# Changing a minibinder against an ArsR-family transcriptional regulator

The starting design is a helical, 94-residue minibinder modelled against a transcriptional regulator of the ArsR family. All structures and outcomes here are computed rather than measured, so read every effect on binding as a prediction.

Target sequence: MLETFQKELELYESNAELLKVLAHPVRLCIVKGLIERGPSNVSTMYTGLNMPQSTISQHLAKLKSAKIVSSERKGLEIYYKVENETIIQLVRVLLG

Starting binder sequence: SRLTDDEVLDRALDRLEEAVGTAAERRFARELAAAIRGNRRLRRDLRDALRVFGIDEPEDAEDAIYNVVATNGIRDGEEAVVEAFHQLVMEALQ

The two are predicted to dock like this:
């Protein structure tokens, strides 16, 4: 009983944190763009978002820390992608 | 156990020093790490910027550093690297 209740709390806490991180218009826009266009670097996102690249990088770090996006280094560039199916479905429901 | 802000940055710089890639890419990453280590003001301000944005993993800090490089087209020039990072760090700390 106690272990089951604790597992359920952890599930709610992790999903609440995910929602808190997504509760930002720029971060939602970044995630939707990555889902639609596939893996992208900051320079490509800068062209599409019309905001400072440092600001985009800061949002990407927060999304990555929350495990909403993942990153891979290719040479001197970092490419970001969304592979989390829960995120993909949530964004499609909200913005699709 | 959580890493301190200094440890997050130090380990990110270690990751740059151990970067894989072409000889030129590895050399650039080592020079970048050395430039940051060698500038006490930049190192302190970068550490503080990472904390403000909640970057508490070395891999994420490393990514942030590479994104400054990509954003500014930095391939060479230690002085240009230091100045660009300082400007971006100050922008983050507003």
């Amino acid at each position: 009983m106690l272990e089951t209740f604790q597992k359920e709390l952890e599930l709610y806490e992790s999903n609440a944190e995910l929602l808190k991180v997504l509760a930002h218009p720029v971060r939602l826009c970044i995630v939707k763009g990555l889902i639609e266009r596939g893996p992208s670097n900051v320079s490509t996102m800068y062209t599409g978002l019309n905001m400072p690249q440092s600001t985009i990088s800061q949002h990407l770090a927060k999304l990555k820390s929350a495990k909403i996006v993942s990153s891979e280094r290719k040479g001197l560039e970092i490419y970001y992608k969304v592979e989390n199916e829960t995120i993909i479905q949530l964004v499609r429901v909200l913005l699709g | 156990s959580r890493l301190t802000d200094d440890e997050v940055l130090d380990r990110a710089l270690d990751r740059l020093e151990e970067a894989v890639g072409t000889a030129a890419e590895r050399r650039f990453a080592r020079e970048l790490a050395a430039a940051i280590r060698g500038n006490r003001r930049l190192r302190r301000d970068l550490r503080d910027a990472l904390r403000v944005f909640g970057i508490d993993e070395p891999e994420d800090a490393e990514d942030a550093i590479y994104n400054v490089v990509a954003t500014n087209g930095i391939r060479d020039g230690e002085e240009a690297v230091v100045e660009a990072f300082h400007q971006l760090v100050m922008e983050a700390l507003q």

Binder helix 4 lies at the centre of the interface. Its Asp63 forms a salt bridge with target Lys64, Tyr66 rests against target Arg73, Leu76 and Ile78, and Asn67 hydrogen-bonds to target Tyr80. On helix 3, binder Phe53 meets target Gln58, while binder Arg75 reaches from a loop to pair with target Glu77. This design is the first lead, and each variant is made from the current lead.

## Glutamate 25 to leucine, threonine 71 to aspartate, alanine 80 to aspartate

Binder Glu25 lies against target Gly75 and Leu76, binder Thr71 hydrogen-bonds to target Gln53, and binder Ala80 has no steady contact. With these changes, predicted binding gets far worse.

No reliable pose emerges, and the lead stands. A charge at position 71 may be costly to bury, but the three effects cannot be separated.

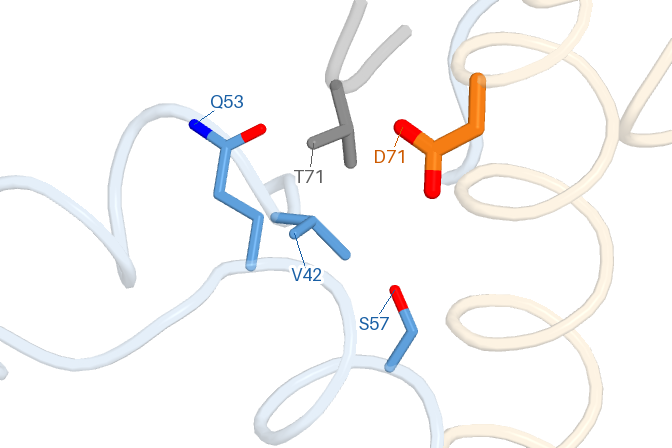
Threonine 71 to aspartate, laid onto the earlier pose, with the old side chain gray, the new one orange and target Val42, Gln53 and Ser57 blue. Here and below, any dashes link polar atoms that lie close in one sampled model; the description keeps to bonds found in a majority of the models.

## Tyrosine 66 to valine, asparagine 67 to valine, threonine 71 to tyrosine

Binder Tyr66 covers target Arg73, Leu76 and Ile78, binder Asn67 meets target Val42 and Tyr80, and binder Thr71 meets target Gln53. This variant is predicted to be a far weaker binder than the current lead.

It has no convincing placement and is dropped. Valine supplies neither a broad ring nor an amide's hydrogen bonds, and the new tyrosine may crowd its neighbours.

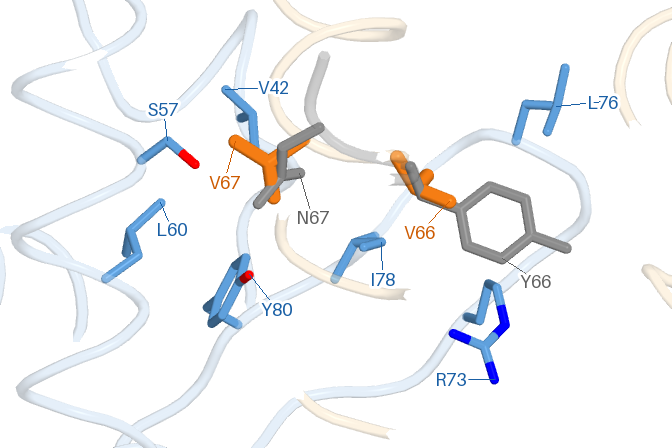
Tyrosine 66 and asparagine 67 to valine, near target Val42, Arg73, Leu76, Ile78 and Tyr80.

## Threonine 71 to valine

Binder Thr71, on helix 4, touches and hydrogen-bonds to target Gln53. Changing it to valine appears to improve modelled binding, and this variant becomes the current lead.

Val71 nestles against target Val42, Tyr46 and Gln53, and binder Ala70 gains a backbone hydrogen bond to target Ser43. Valine keeps threonine's branched shape but replaces its hydroxyl with a methyl, which probably suits this partly hydrophobic patch.

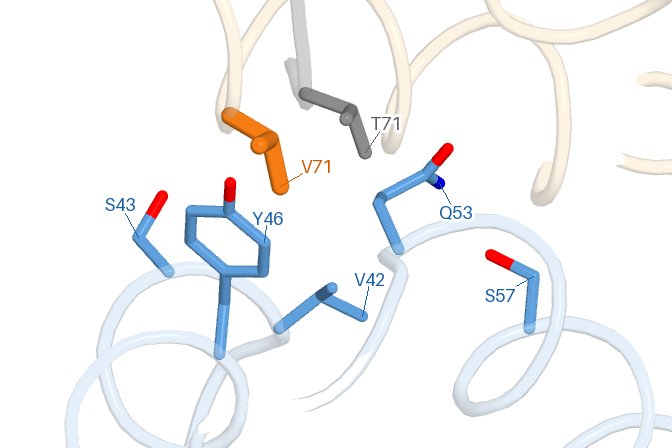
Threonine 71 to valine, near target Val42, Ser43, Tyr46 and Gln53.

## Glutamate 18 to aspartate, glycine 38 to arginine

Binder Glu18 on helix 1 and Gly38 on helix 2 make no steady target contact. With both changes in place, the binder appears to match the current lead in predicted binding.

The new residues also stay clear of the target, which likely explains the tie. Neither is kept.

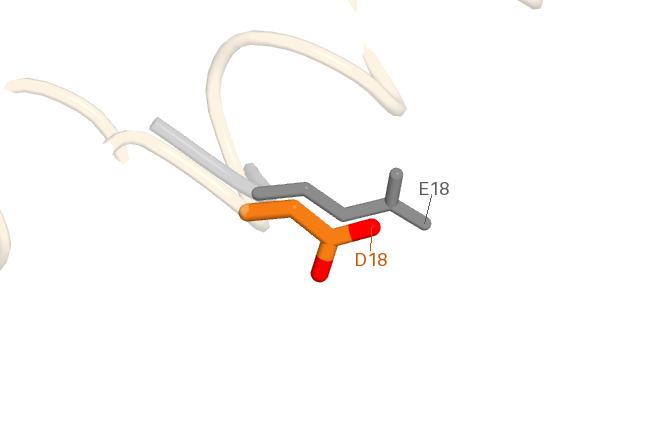
Glutamate 18 to aspartate, with no target residue close enough to draw.

## Leucine 42 to phenylalanine, alanine 49 to histidine

Binder Leu42 and Ala49 sit on helix 3, neither in lasting contact with the target. The prediction classes this pair as affinity-enhancing, and both changes enter the current lead.

Phe42 makes no steady contact and His49 only grazes target Ser54, but the pose shifts. Binder Val52 now meets target Gln58, binder Phe53 trades target Ser54 for Ser57, and binder Asp63 hydrogen-bonds to target Tyr80. Binder Val20 loses its bond to target Arg73, and binder Glu25 leaves target Gly75. The benefit may come from this reseating, though neither change can be credited alone.

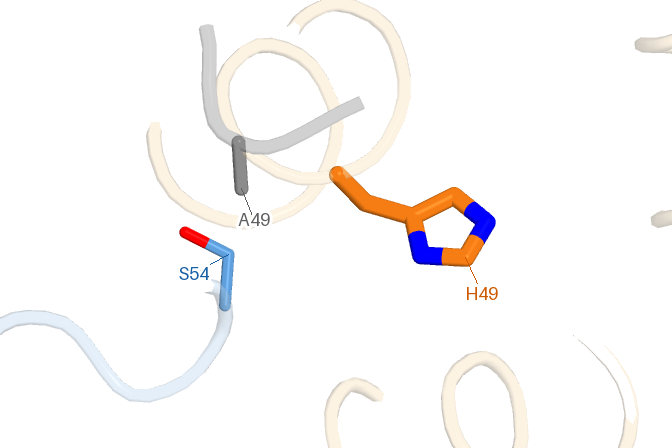
Alanine 49 to histidine near target Ser54, with the old binder laid onto the new pose.

## Arginine 43 to alanine

Binder Arg43, also on helix 3, has no steady partner on the target. When it becomes alanine, computed binding gets much worse, so arginine stays.

Ala43 has no partner either, yet binder Phe28 leaves target Leu76, and binder Asp63 and Asn67 lose hydrogen bonds to target Ser71 and Ser57, respectively. The arginine may support the binder's shape, an indirect role that the contacts cannot confirm.

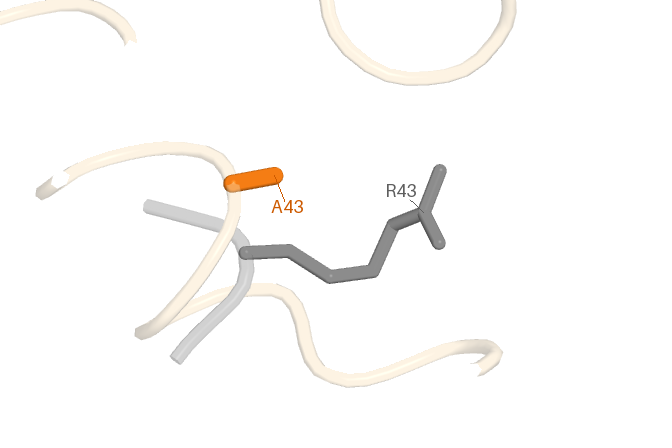
Arginine 43 to alanine, with the old binder laid onto the new pose and no target residue near enough to draw.

## Valine 52 to aspartate, valine 71 to aspartate

Binder Val52 rests on target Ser54 and Gln58, and binder Val71 on target Val42, Tyr46 and Gln53. The double aspartate variant is expected to be a much weaker binder than the current lead.

No dependable pose is found, and both valines remain. Carboxylates are costly to strip of water, and these patches probably offer little in return.

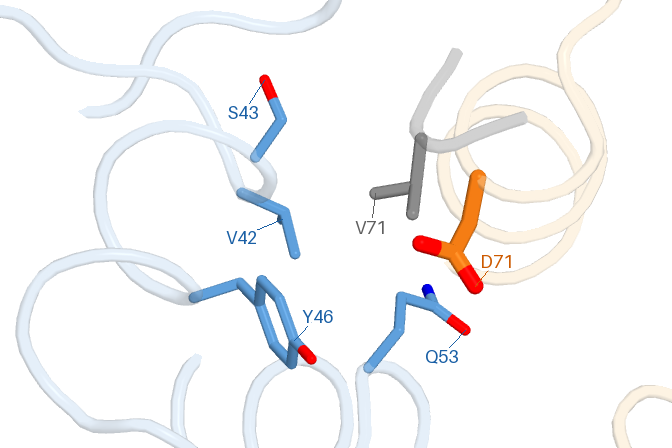
Valine 71 to aspartate, near target Val42, Ser43, Tyr46 and Gln53.

## Aspartate 5 to proline, valine 69 to isoleucine, aspartate 76 to glutamate

Binder Asp5 has no steady contact, while binder Val69 and Asp76 only brush target Leu76. Together these changes appear to improve predicted binding, and all three join the current lead.

Pro5 and Ile69 make no lasting contact, Glu76 still brushes target Leu76, and binder Asp63 loses its bond to target Tyr80. The contacts do not explain the gain.

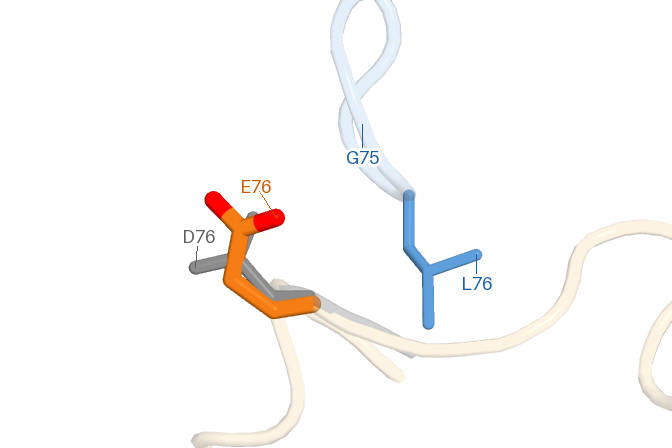
Aspartate 76 to glutamate, near target Gly75 and Leu76.

## Valine 52 to glutamate, glutamate 76 to serine, glutamate 78 to glutamine

Binder Val52 leans on target Gln58, and binder loop residues Glu76 and Glu78 skim target Leu76. With these changes in place, the modelled binder appears to fall far short of the current lead.

The variant finds no reliable pose and is set aside. Charge at position 52 is a plausible cause, though the loop changes may contribute.

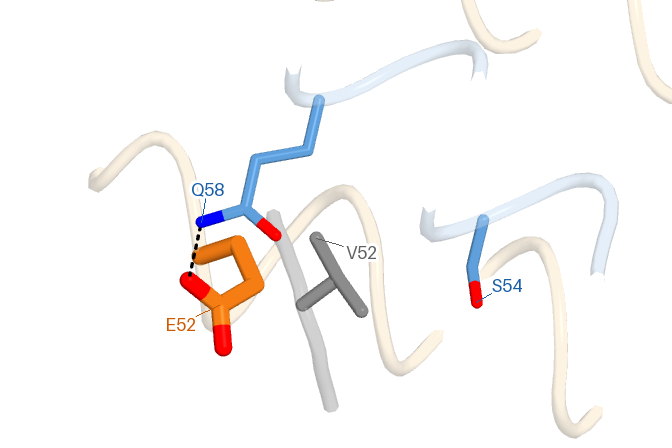
Valine 52 to glutamate, near target Ser54 and Gln58.

## Glutamate 83 to aspartate

Binder Glu83, on helix 5, forms a salt bridge with target Arg73. Shortening it to aspartate is computed to be affinity-neutral, and the lead is unchanged.

Asp83 hardly reaches target Arg73, but that arginine gains a salt bridge with binder Glu62 and a hydrogen bond with binder Tyr66. These probably offset the loss.

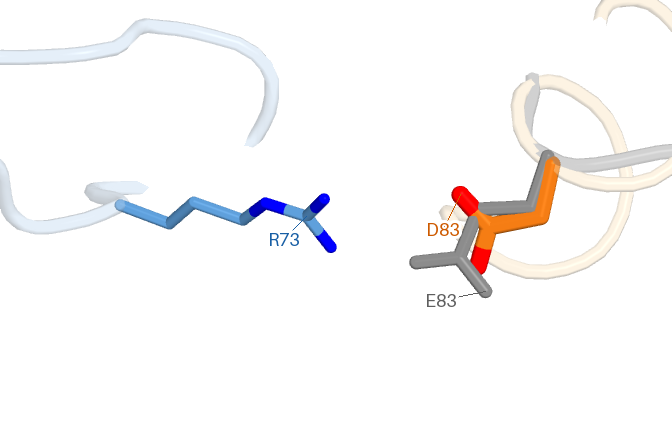
Glutamate 83 to aspartate, near target Arg73.

## Aspartate 63 to leucine

On the target, Lys64 forms a salt bridge with binder Asp63, Ser71 hydrogen-bonds to it and Ile78 lies against it. With leucine here, predicted binding gets far worse.

The pose becomes uncertain, and aspartate stays. Leucine can make neither polar interaction, which likely leaves the lysine and serine poorly matched.

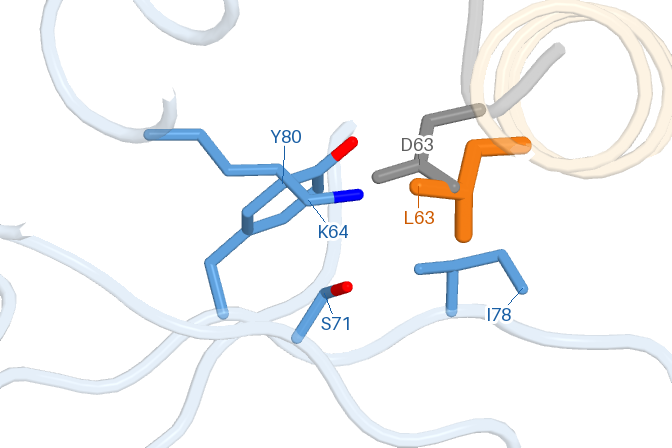
Aspartate 63 to leucine, near target Lys64, Ser71, Ile78 and Tyr80.

## Isoleucine 74 to arginine, arginine 75 to lysine

Binder Ile74 grazes target Leu76. Binder Arg75 bonds backbone to backbone with that leucine, and both touches and forms a salt bridge with target Glu77. This variant is predicted to be a far weaker binder than the current lead and is dropped.

Arg74 still grazes the leucine, and Lys75 keeps the backbone bond and packing but loses the salt bridge. Target Arg73 also swaps binder Glu79 for Glu62. Lysine may lack the reach and geometry of arginine, although the change at 74 could matter too.

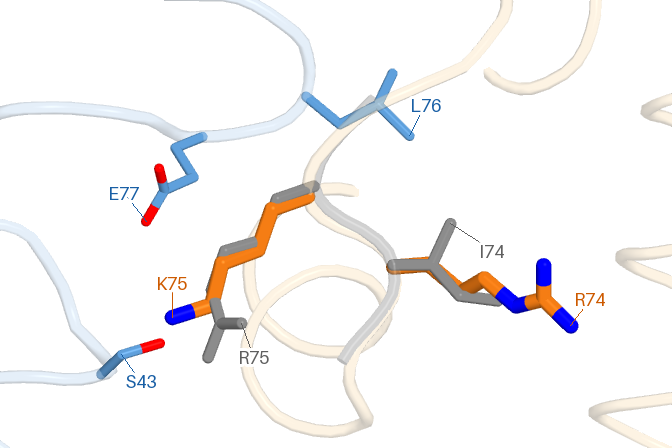
Isoleucine 74 to arginine and arginine 75 to lysine, near target Ser43, Leu76 and Glu77.

## Tyrosine 66 to glutamate, asparagine 67 to aspartate

Binder Tyr66 spans target Arg73, Leu76 and Ile78, while binder Asn67 touches target Val42 and hydrogen-bonds to target Ser57 and Tyr80. The two changes appear to impair modelled binding severely, so the lead stands.

No credible pose remains. Glutamate probably suits the hydrophobic surface poorly, and aspartate lacks asparagine's hydrogen-bond donor.

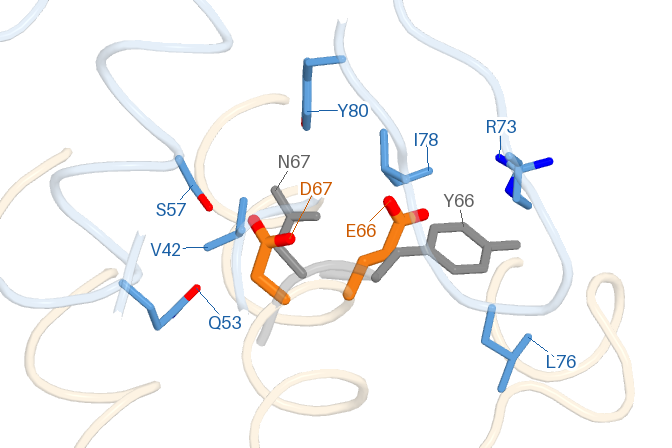
Tyrosine 66 to glutamate and asparagine 67 to aspartate, laid onto the earlier pose near target Val42, Ser57, Arg73, Leu76, Ile78 and Tyr80.

## Asparagine 67 to phenylalanine, arginine 75 to asparagine

Binder Asn67 links target Ser57 and Tyr80, and binder Arg75 holds target Leu76 and Glu77. With both replaced, the binder is predicted to underperform the current lead by a wide margin.

Its placement is unresolved, and neither change is kept. A bulky ring cannot replace the amide's hydrogen bonds, and asparagine cannot form a salt bridge; either could be responsible.

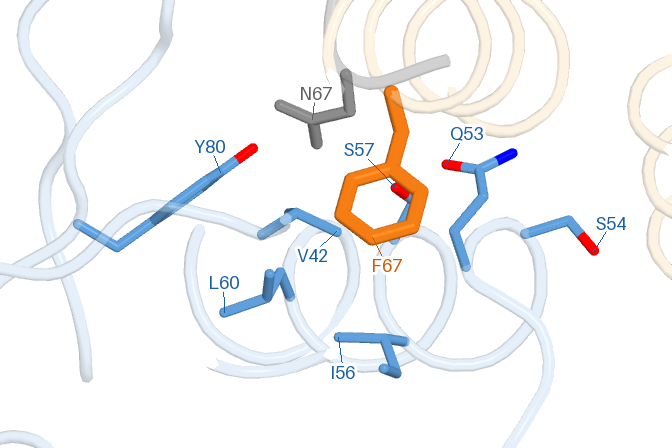
Asparagine 67 to phenylalanine, laid onto the earlier pose near target Val42, Ser57, Leu60 and Tyr80.

## Valine 52 to aspartate

Binder Val52 sits against target Gln58. On its own, the change to aspartate is predicted to be strongly affinity-reducing, so valine stays.

Asp52 hydrogen-bonds to target Gln58, and binder Glu62 gains a salt bridge with target Arg73. These additions apparently fail to repay the lost packing and the cost of partly burying a charge.

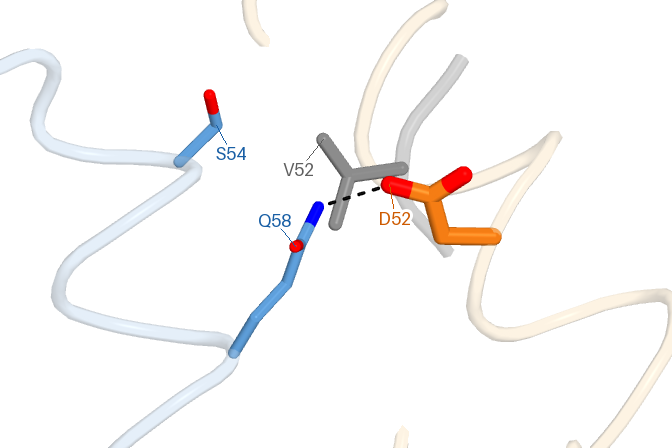
Valine 52 to aspartate, near target Ser54 and Gln58.

## Arginine 41 to threonine, phenylalanine 53 to histidine, glutamate 78 to aspartate

Binder Phe53 lies across target Ser57 and Gln58, binder Glu78 brushes target Leu76, and binder Arg41 has no steady contact. When all three change, computed binding gets much worse.

There is no trustworthy pose, and the lead holds. Histidine's smaller, more polar ring may cover the target helix less well, but its effect is not isolated.

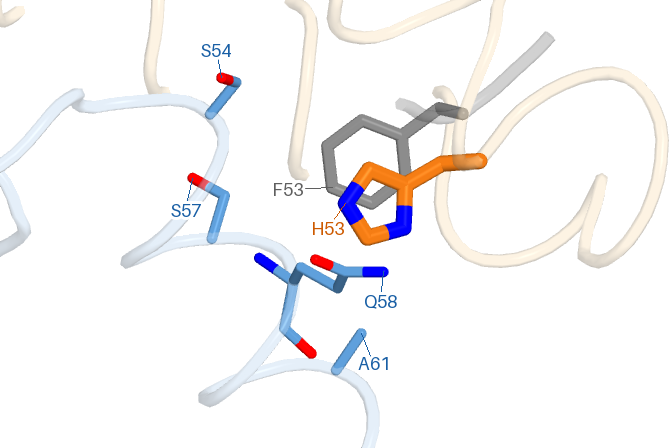
Phenylalanine 53 to histidine, near target Ser54, Ser57, Gln58 and Ala61.

## Aspartate 48 to tyrosine, phenylalanine 53 to threonine

Binder Asp48 just reaches target Ser54, while binder Phe53 covers target Ser57 and Gln58. This variant is expected to be a far weaker binder than the current lead.

It yields no clear pose and is dropped. Losing the aromatic ring is a likely cause, though the added tyrosine may also interfere.

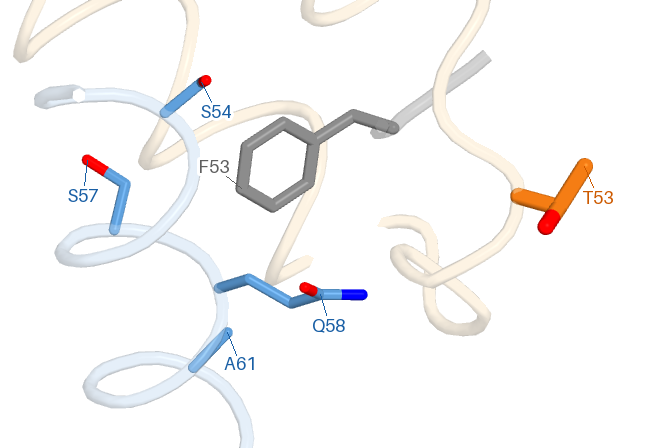
Phenylalanine 53 to threonine, laid onto the earlier pose near target Ser54, Ser57, Gln58 and Ala61.

## The final design

The best design carries threonine 71 to valine, leucine 42 to phenylalanine, alanine 49 to histidine, aspartate 5 to proline, valine 69 to isoleucine and aspartate 76 to glutamate. It is predicted to bind far better than the start, through a confidently modelled interface.

Final binder sequence: SRLTPDEVLDRALDRLEEAVGTAAERRFARELAAAIRGNRRFRRDLRDHLRVFGIDEPEDAEDAIYNVIAVNGIREGEEAVVEAFHQLVMEALQ

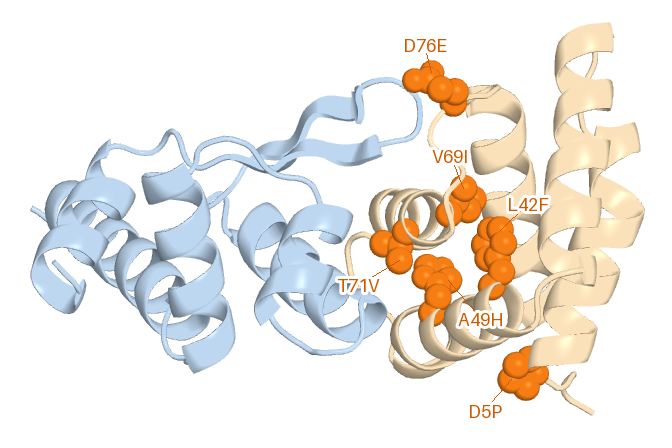
The final complex, with the target pale blue, the binder pale orange and side chains that differ from the start as orange spheres.

## What this target wants from a binder

The predictions favor an interface built on binder helix 4. Position 63 presents an aspartate to target Lys64 and Ser71, and position 66 an aromatic ring to target Arg73, Leu76 and Ile78. Position 67 offers a small amide to target Ser57 and Tyr80, and position 71 a compact hydrophobic side chain to target Val42 and Tyr46.

Around this core, they favor valine at 52 and phenylalanine at 53 against target Gln58, arginine at 75 for target Glu77, and acidic residues near target Arg73, with either acid tolerated at 83. Single changes support the preferences at binder positions 52, 63 and 71, whereas those at 53, 66, 67 and 75 are inferred from combined changes.

The predictions argue against acids at binder positions 52 and 71, leucine at 63, and giving up Phe53, Tyr66 or Asn67. They also favor keeping binder Arg43, even though it makes no steady contact with the target.